Client: The target is a bacteriophage-related protein from Burkholderiales, possibly one domain of it: MITLSVPVRNGRLAVIGQALDAGAAGGLLRLYSAPRPDIGQALAEQVLLAEVRLPQPCMGSLEGGRLVFAPIGQALCRRSGVAAWARLCNSDGRWVADLDAGLPESGAEVELSKLQVFAGGAVNVELAELTE
The starting binder is a 69-residue minibinder: MIEKLEERIKILKSAFKERGFEELLEQIEFVSEAFEENKEEIKKSEEMQEAIREGLQLLARKFEEELSQ

Here is the predicted structure of the unmutated complex.
Amino acid sequence: MITLSVPVRNGRLAVIGQALDAGAAGGLLRLYSAPRPDIGQALAEQVLLAEVRLPQPCMGSLEGGRLVFAPIGQALCRRSGVAAWARLCNSDGRWVADLDAGLPESGAEVELSKLQVFAGGAVNVELAELTE
Amino acid sequence: MIEKLEERIKILKSAFKERGFEELLEQIEFVSEAFEENKEEIKKSEEMQEAIREGLQLLARKFEEELSQ
Repeated sequence: MITLSVPVRNGRLAVIGQALDAGAAGGLLRLYSAPRPDIGQALAEQVLLAEVRLPQPCMGSLEGGRLVFAPIGQALCRRSGVAAWARLCNSDGRWVADLDAGLPESGAEVELSKLQVFAGGAVNVELAELTE
Repeated sequence: MIEKLEERIKILKSAFKERGFEELLEQIEFVSEAFEENKEEIKKSEEMQEAIREGLQLLARKFEEELSQ
């Protein structure tokens, strides 16, 4: 396992932020039901529960190997279900990164106000962050 | 109580239609459909009622943002 300096870790996280910001509109955060897919696995039984446009620029802070996204806010829920993970996409909807989703105390990268969502309701993204 | 949710849905539909905010109108109609399809369950569940209330609050805030443009 290599050990990276803070500037290098920040630089790697910035590439993710740049990919999300590259289009004319901001990127997307999509919430899904379990299971989170493995690398290279196509989506199957996962349900798209909600989608929300990311701010542009999406990066709120980038320090110490930690990218904290600018406030994302609420998403209107398209289907009922239990949120388990999130996908970050560029403005065209193409995959950039998959993250865990959970309640604030869970240690997940995407922190939600609640995991059980309902069609026609809303859920708040309390915090989203990446750490290297 | 669900009667207040029904009233708010009607108010928002009317407001969004009057202003011609197509995306918001599509969204409130989706919320209205979800509400009607699950109405009996919503009557029994404070959690579901709060979820719908939050969805309507979100659309109301988006409406205010559109008006300020």
Where does the binder sit?

Consultant: Helices 2 and 3 of the binder cover a small patch of the target. The patch has two strand segments, with Q74 and L76 on one and G120 on the other, plus the loop residues R78, K114, F118 and A119. From helix 2, Q27 packs on L76, F30 on R78 and A119, V31 on L76 and G120, and A34 on A119. From helix 3, E47, M48 and A51 pack on F118, I52 on G120, and L58 on Q74 and L76. E54 forms a salt bridge with K114, and R61 hydrogen-bonds to Q74.

Client: How far can the effects be trusted?

Consultant: The structures and the binding effects alike come from a structure prediction model's view of the interface; nothing here is measured. Each trial starts from the running best, and its mutations are kept only if predicted binding improves.

Client: Trial 1 is E47L/L58I, both in helix 3. E47 packs on the target's F118, L58 on Q74 and L76. What happens?

Consultant: Predicted binding is much weaker, so the running best stays as it is. The model can't place either new side chain reliably. Isoleucine is as greasy as leucine, so any fault at 58 probably lies in shape rather than polarity. E47L also removes a charge, and the pair can't be separated.

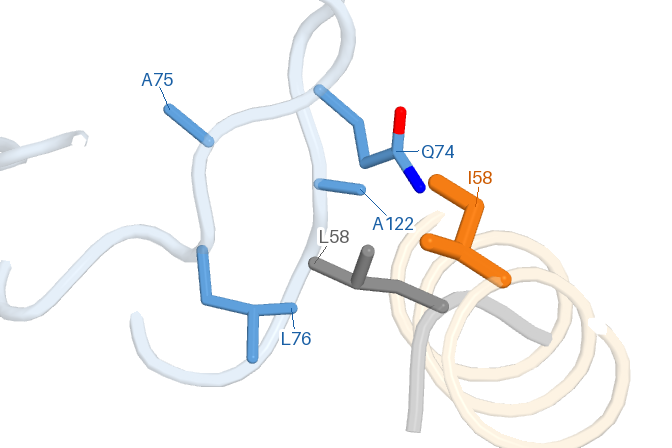
Close-up of L58I, with the old side chain gray, the new one orange, and target residues Q74, A75, L76 and A122 blue. Dashes in these pictures mark polar contacts in a single prediction; the discussion ignores those that don't recur across predictions.

Client: Trial 2 is F30G/L58M. F30, in helix 2, touches R78 and A119; L58 touches Q74 and L76.

Consultant: The modelled interaction gets much weaker, and both mutations are dropped. M58 keeps both of its contacts, and the binder's L59 even gains L76. G30, however, holds on to nothing. Losing the whole aromatic side chain is the likelier cost, though methionine isn't cleared.

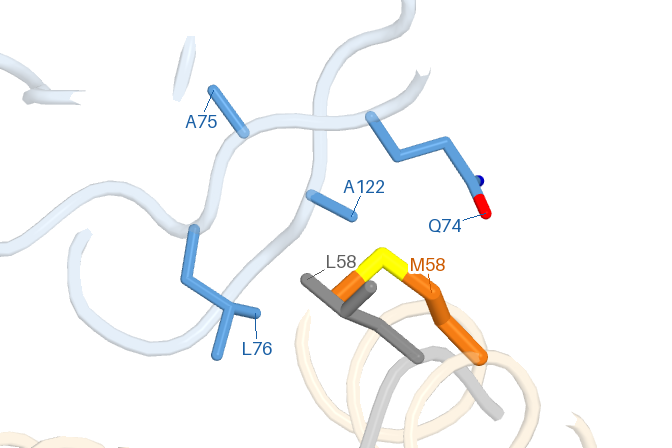
Close-up of L58M beside target residues Q74, A75, L76 and A122.

Client: Trial 3 is A34S/L58H. A34 packs on A119 from helix 2, and L58 sits on Q74 and L76 as before.

Consultant: Much weaker predicted binding again, and no change to the running best. Neither new side chain settles into a dependable position. Histidine puts a polar ring where a greasy side chain met L76, which may hurt, but serine could share the blame.

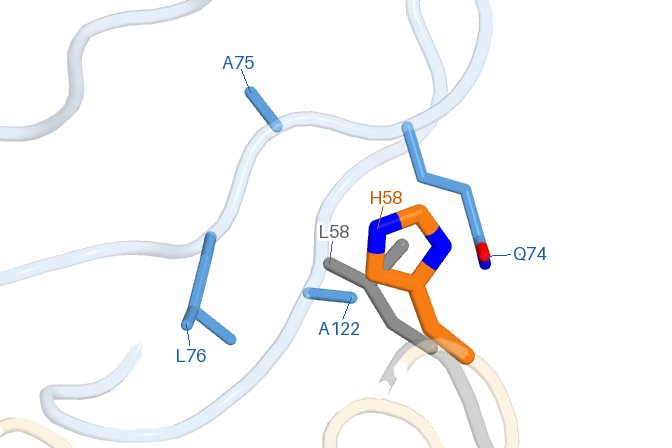
Close-up of L58H beside target residues Q74, A75, L76 and A122.

Client: Trial 4 is Q27R/A34I/E47P. The old residues pack on L76, A119 and F118 respectively.

Consultant: The running best survives, because this triple is predicted to bind much more weakly. None of the three replacements has a trustworthy placement. Proline can disturb a helix, which is one plausible cause among three.

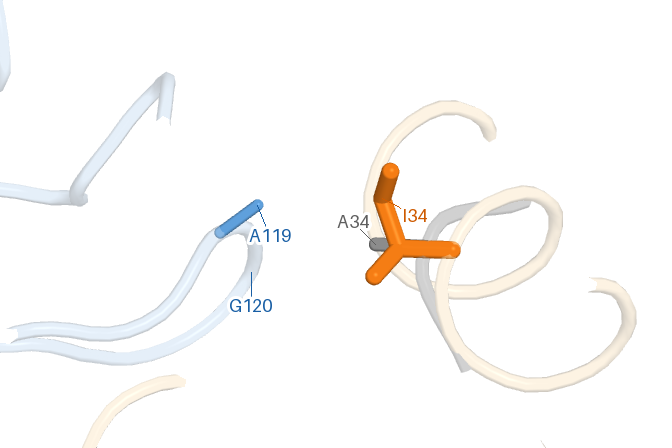
Close-up of A34I, laid onto the earlier design's pose, beside target residues A119 and G120.

Client: Trial 5 is F30K/I52S/E54Y. F30 touches R78 and A119, I52 packs on G120, and E54 pairs with K114.

Consultant: With these three, the modelled interaction is much weaker, and they are discarded. The model is unsure where any of the new side chains goes. F30K brings a positive charge towards the target's positive R78, and E54Y removes the negative partner of K114. Either could contribute.

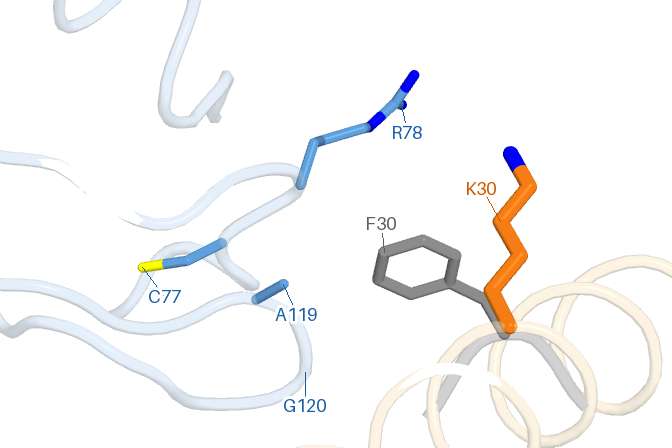
Close-up of F30K, laid onto the earlier design's pose, beside target residues C77, R78, A119 and G120.

Client: Trial 6 is E47M/M48T, two neighbours in helix 3 that both pack on F118.

Consultant: Predicted binding drops sharply, and the running best is unchanged. Yet M47 and T48 both still pack on F118, so the contacts don't explain the result. Threonine is smaller than methionine and may cover F118 less well, but that is only a guess.

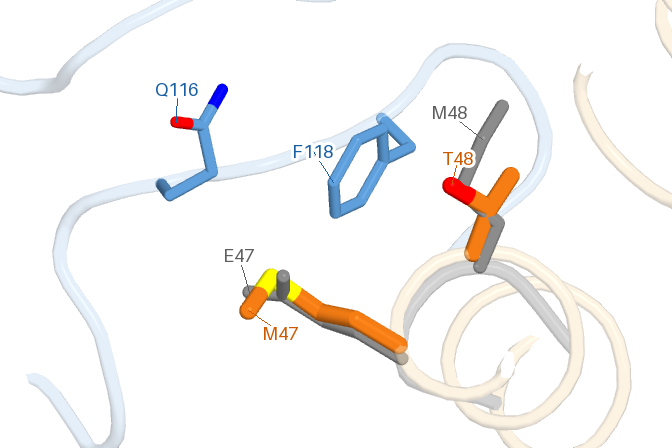
Close-up of E47M and M48T beside target residues Q116 and F118.

Client: Trial 7 is A34Q/A51S/I52H. A34 packs on A119, A51 on F118, and I52 on G120.

Consultant: Here predicted binding is stronger, and all three mutations carry forward. Q34 covers G120 as well as A119. S51 gives up F118 for a hydrogen bond to K114, and its backbone bonds to that of A122. H52 stays on G120, while L58 also reaches A75. The added polar contacts probably help, but the trial doesn't show which mutation matters most.

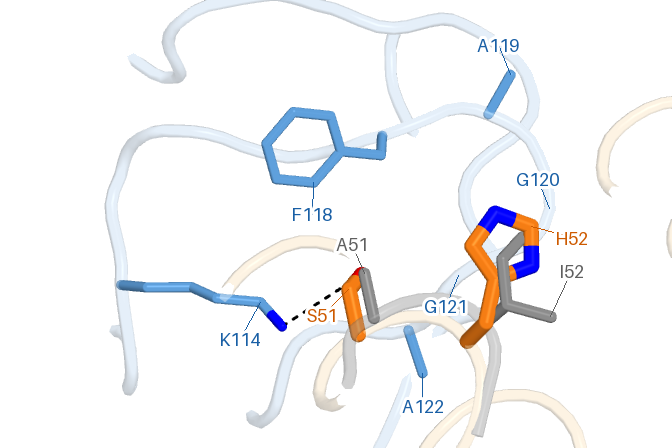
Close-up of A51S and I52H beside target residues K114, F118, A119, G120, G121 and A122.

Client: Trial 8 is Q27I/H52N/G55Y. Q27 packs on L76 and H52 on G120. G55, in helix 3, only grazes L76, G120, G121 and A122.

Consultant: The modelled interaction becomes much weaker, so the trial 7 design remains the running best. No new side chain gets a reliable placement. Tyrosine is far bulkier than glycine and probably crowds this close approach, though the other two mutations may contribute.

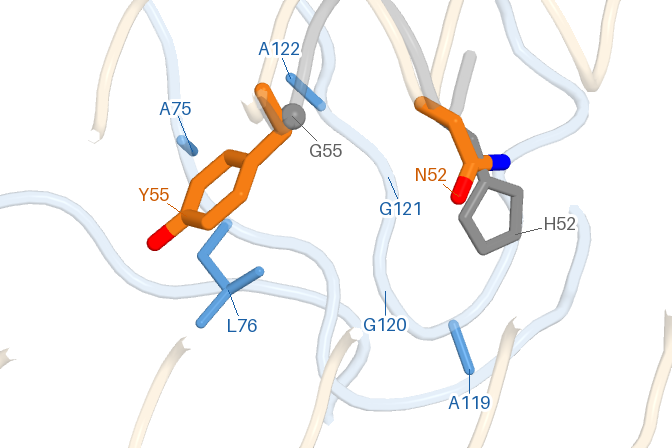
Close-up of G55Y and H52N beside target residues A75, L76, A119, G120, G121 and A122.

Client: Trial 9 is M48L/G55A. M48 packs on F118, and G55 has only those faint contacts.

Consultant: Predicted binding is stronger, and both mutations join the running best. L48 stays on F118, and A55 now packs on G121. Elsewhere, the binder's E26 gains a salt bridge with R78, while V31 lets go of L76 but keeps G120. Alanine is small enough to add contact without much bulk, a likely benefit, though M48L isn't tested apart from it.

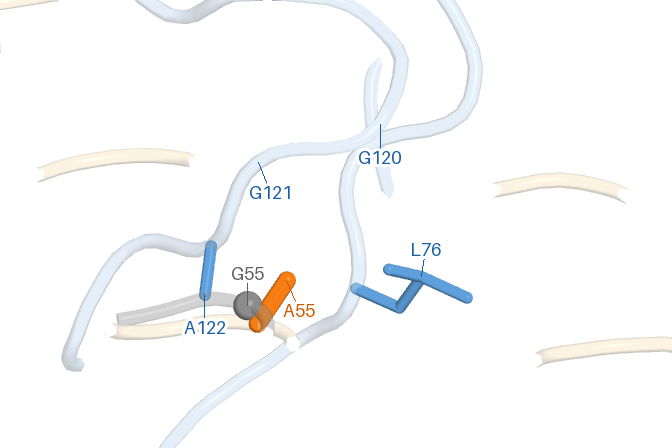
Close-up of G55A beside target residues L76, G120, G121 and A122.

Client: Trial 10 is E26Q/F30W in helix 2. E26 now pairs with R78, and F30 packs on R78, A119 and G120.

Consultant: That pair is predicted to bind much more weakly, so neither mutation is kept. Q26 has no lasting contact with the target, and W30 keeps only R78. Glutamine lacks the charge needed for the salt bridge, and tryptophan's greater size may not suit this spot. The two effects can't be told apart.

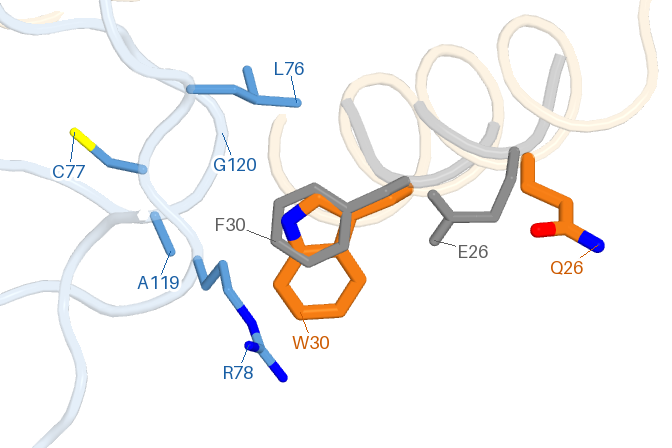
Close-up of F30W and E26Q beside target residues L76, C77, R78, A119 and G120.

Client: Trial 11 is Q27E/E54G. Q27 packs on L76, and E54 holds its salt bridge with K114.

Consultant: Predicted binding is about the same, so the running best stays. E27 still packs on L76. G54 can't form the salt bridge, but its backbone hydrogen-bonds to Q74, and H52 gains a hydrogen bond to the backbone of G120. Those gains may offset the lost charge pair.

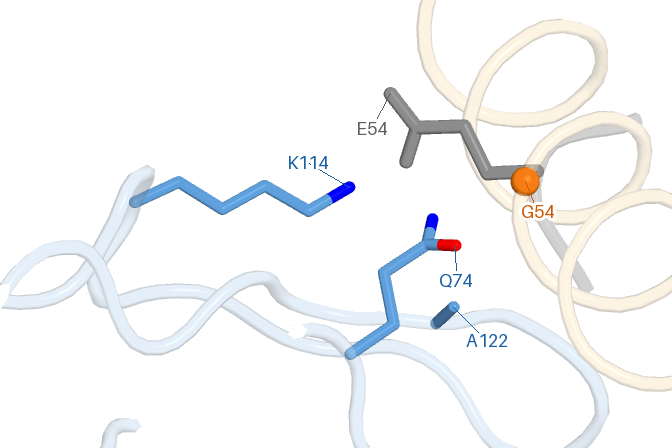
Close-up of E54G beside target residues Q74, K114 and A122.

Client: Trial 12 is Q27Y/E54D, with the same two old contacts, L76 and K114.

Consultant: This time the modelled interaction is much weaker, and the mutations are dropped. Y27 packs on L76 and R78, but D54, a shorter acid, loses K114 and comes only lightly near Q74 and A122. E54G loses that salt bridge too without a net cost, so its absence may not be the whole story. The bulkier tyrosine is also suspect.

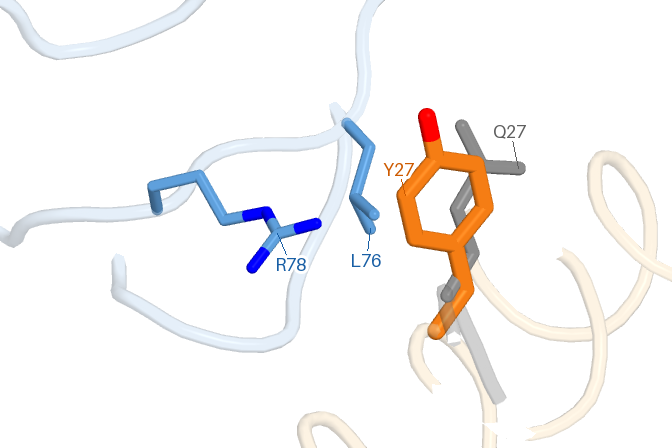
Close-up of Q27Y beside target residues L76 and R78.

Client: Trial 13 is F30L/Q34L. F30 packs on R78, A119 and G120; Q34 packs on A119 and G120.

Consultant: Predicted binding falls a long way, leaving the running best in place. L34 keeps its contacts and adds R78, but L30 has no lasting contact. V31 trades G120 for L76, and the links from E26 to R78 and from S51 to K114 both disappear. Leucine is smaller than phenylalanine and not aromatic, which probably explains the gap at 30.

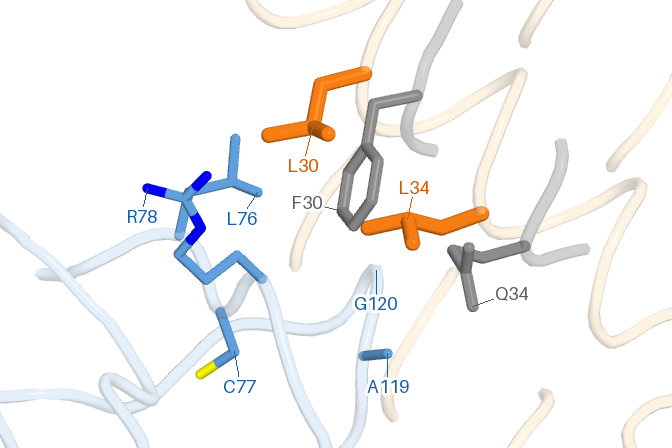
Close-up of Q34L and F30L beside target residues L76, C77, R78, A119 and G120.

Client: Trial 14 is F30H/S51W. F30 has the contacts just described. S51 hydrogen-bonds to K114 and to the backbone of A122, and its own backbone bonds to A122's.

Consultant: Much weaker, according to the model, and nothing carries forward. Neither new side chain has a dependable position. Tryptophan is far larger than serine and probably doesn't fit, but F30H may be equally to blame.

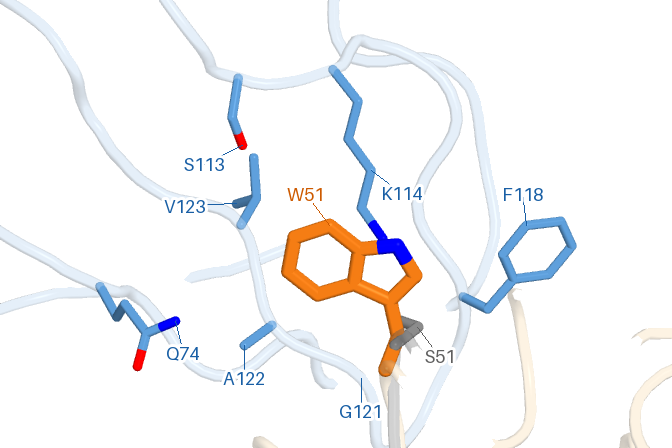
Close-up of S51W beside target residues Q74, S113, K114, F118, G121, A122 and V123.

Client: Trial 15 is L48Y/S51D/L58H. L48 packs on F118, S51 bonds to K114 and A122, and L58 packs on Q74, A75 and L76.

Consultant: The triple is predicted to bind much more weakly, so the running best holds. Y48 stays on F118 and hydrogen-bonds to the backbone of A119. D51 forms a salt bridge with K114, touches F118 and bonds to its backbone, but loses A122. H58 packs on and bonds to Q74, giving up A75 and L76. The E26 salt bridge goes too. New polar contacts probably don't repay the lost greasy ones.

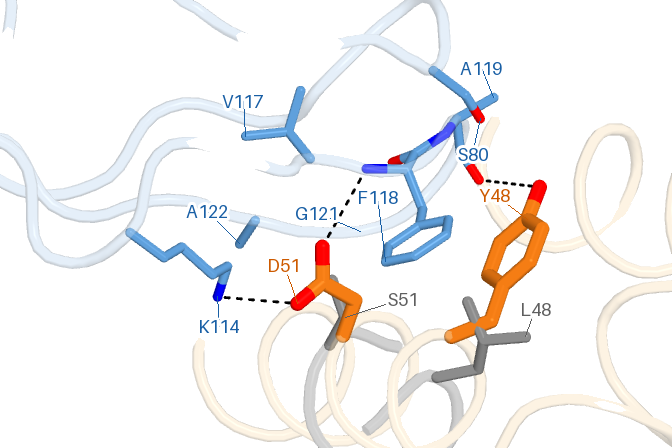
Close-up of S51D and L48Y beside target residues S80, K114, V117, F118, A119, G121 and A122.

Client: Trial 16 is K13R/L48M/H52F. K13, in helix 1, has no lasting target contact; L48 packs on F118 and H52 on G120.

Consultant: The model sees essentially no difference, so the mutations aren't adopted. R13 still touches nothing lasting, M48 stays on F118, F52 stays on G120, and V31 regains L76. The main contacts persist, which fits the flat result.

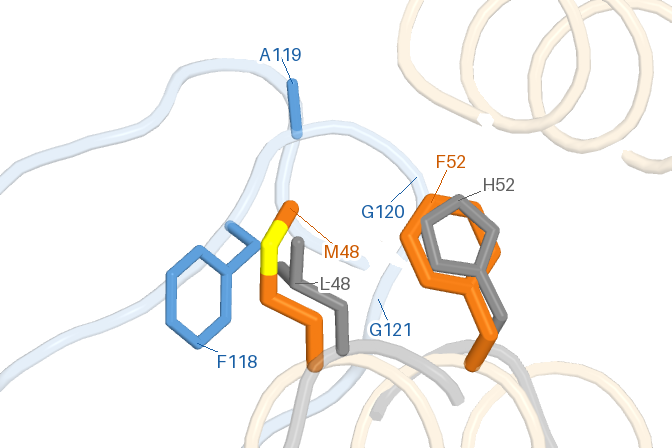
Close-up of H52F and L48M beside target residues F118, A119, G120 and G121.

Client: Trial 17 is E26N/L58F. E26 pairs with R78, and L58 packs on Q74, A75 and L76.

Consultant: Predicted binding is much weaker, and the running best stands. N26 finds no lasting contact, while F58 keeps Q74 and L76 but loses A75. V31 gains L76. Asparagine has no charge to offer R78, a likely part of the loss; phenylalanine's bulk may be another.

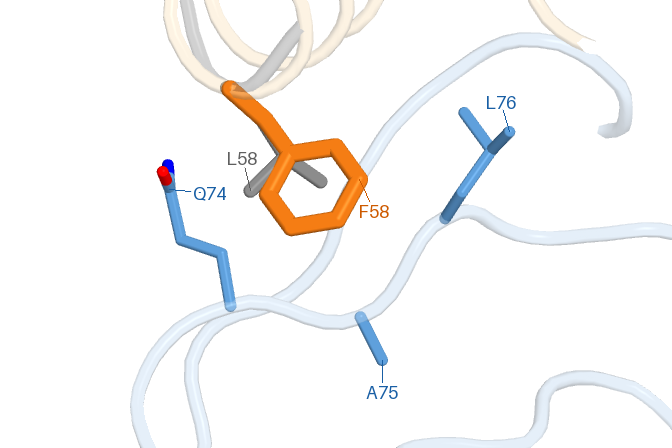
Close-up of L58F beside target residues Q74, A75 and L76.

Client: Trial 18 is E26Y/F30L. E26 pairs with R78, and F30 covers R78, A119 and G120.

Consultant: Once more the modelled interaction is much weaker, and both mutations go. Y26 makes no lasting contact, and L30 reaches only R78. Losing a negative charge and an aromatic ring together is a reasonable explanation, without a way to divide the cost.

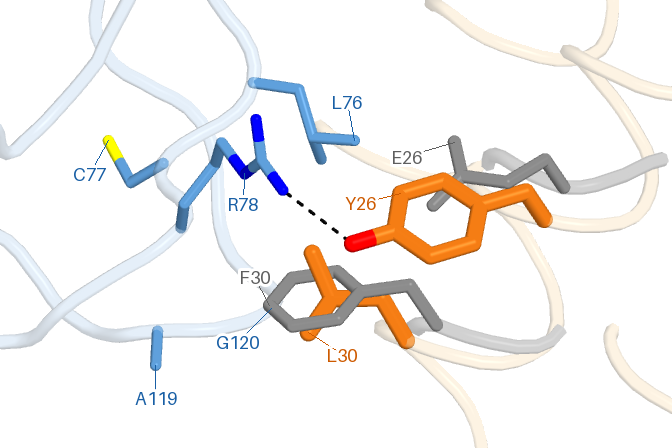
Close-up of F30L and E26Y beside target residues L76, C77, R78, A119 and G120.

Client: Trial 19 is L48F/S51E. L48 packs on F118, and S51 bonds to K114 and A122.

Consultant: Predicted binding is weaker, though the drop is less severe than in many trials. F48 stays on F118, and E51 packs there too while forming a salt bridge with K114. But the bonds to A122 vanish, V31 and H52 both lose G120, and E47 loses F118. The larger side chains probably disturb their neighbours. The running best is kept.

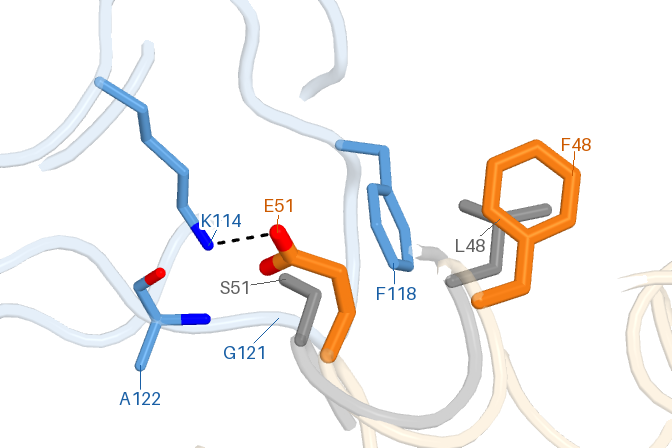
Close-up of S51E and L48F beside target residues K114, F118, G121 and A122.

Client: Which design finishes as the best?

Consultant: The one from trial 9, which carries A34Q/M48L/A51S/I52H/G55A. Its predicted binding is much stronger than the start's: MIEKLEERIKILKSAFKERGFEELLEQIEFVSEQFEENKEEIKKSEELQESHREALQLLARKFEEELSQ

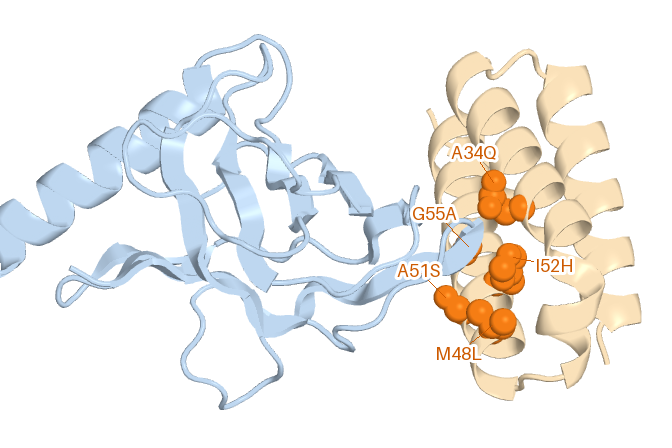
The whole final complex, with the target pale blue, the binder pale orange, and the side chains that differ from the start as orange spheres.

Client: So what does this target want from a binder?

Consultant: On helix 2, the predictions favor a negative charge at 26 to meet R78, and phenylalanine at 30 against R78, A119 and G120. Every set that replaces either one is much weaker, though always with other mutations present. Glutamine suits 34, over A119 and G120. Position 27, over L76, accepts glutamine or glutamate; arginine, isoleucine and tyrosine appear only in much weaker sets.

On helix 3, keep glutamate at 47 and leucine at 58. All their replacements fall in much weaker sets, even some that keep their contacts. At 48, leucine or methionine suits F118, while threonine, tyrosine and phenylalanine coincide with losses. Small, polar serine is favored at 51, near K114 and A122; aspartate and glutamate gain a salt bridge there, yet their sets still weaken.

Histidine or phenylalanine works at 52 over G120, whereas serine and asparagine sit in much weaker sets. Alanine is favored at 55 beside G121, and tyrosine is best avoided. Glutamate at 54 pairs with K114, but glycine is tolerated in one pairing. V31 and R61 also make contacts, but no trial changes them.

In short, the predictions favor an aromatic ring and a negative charge near R78, greasy side chains over F118 and L76, and small residues where the helix runs close to G121 and A122. Avoid bulk in those tight places, and don't expect an extra salt bridge to make up for lost packing. Since every trial combines mutations, these are leanings rather than proven rules for single positions.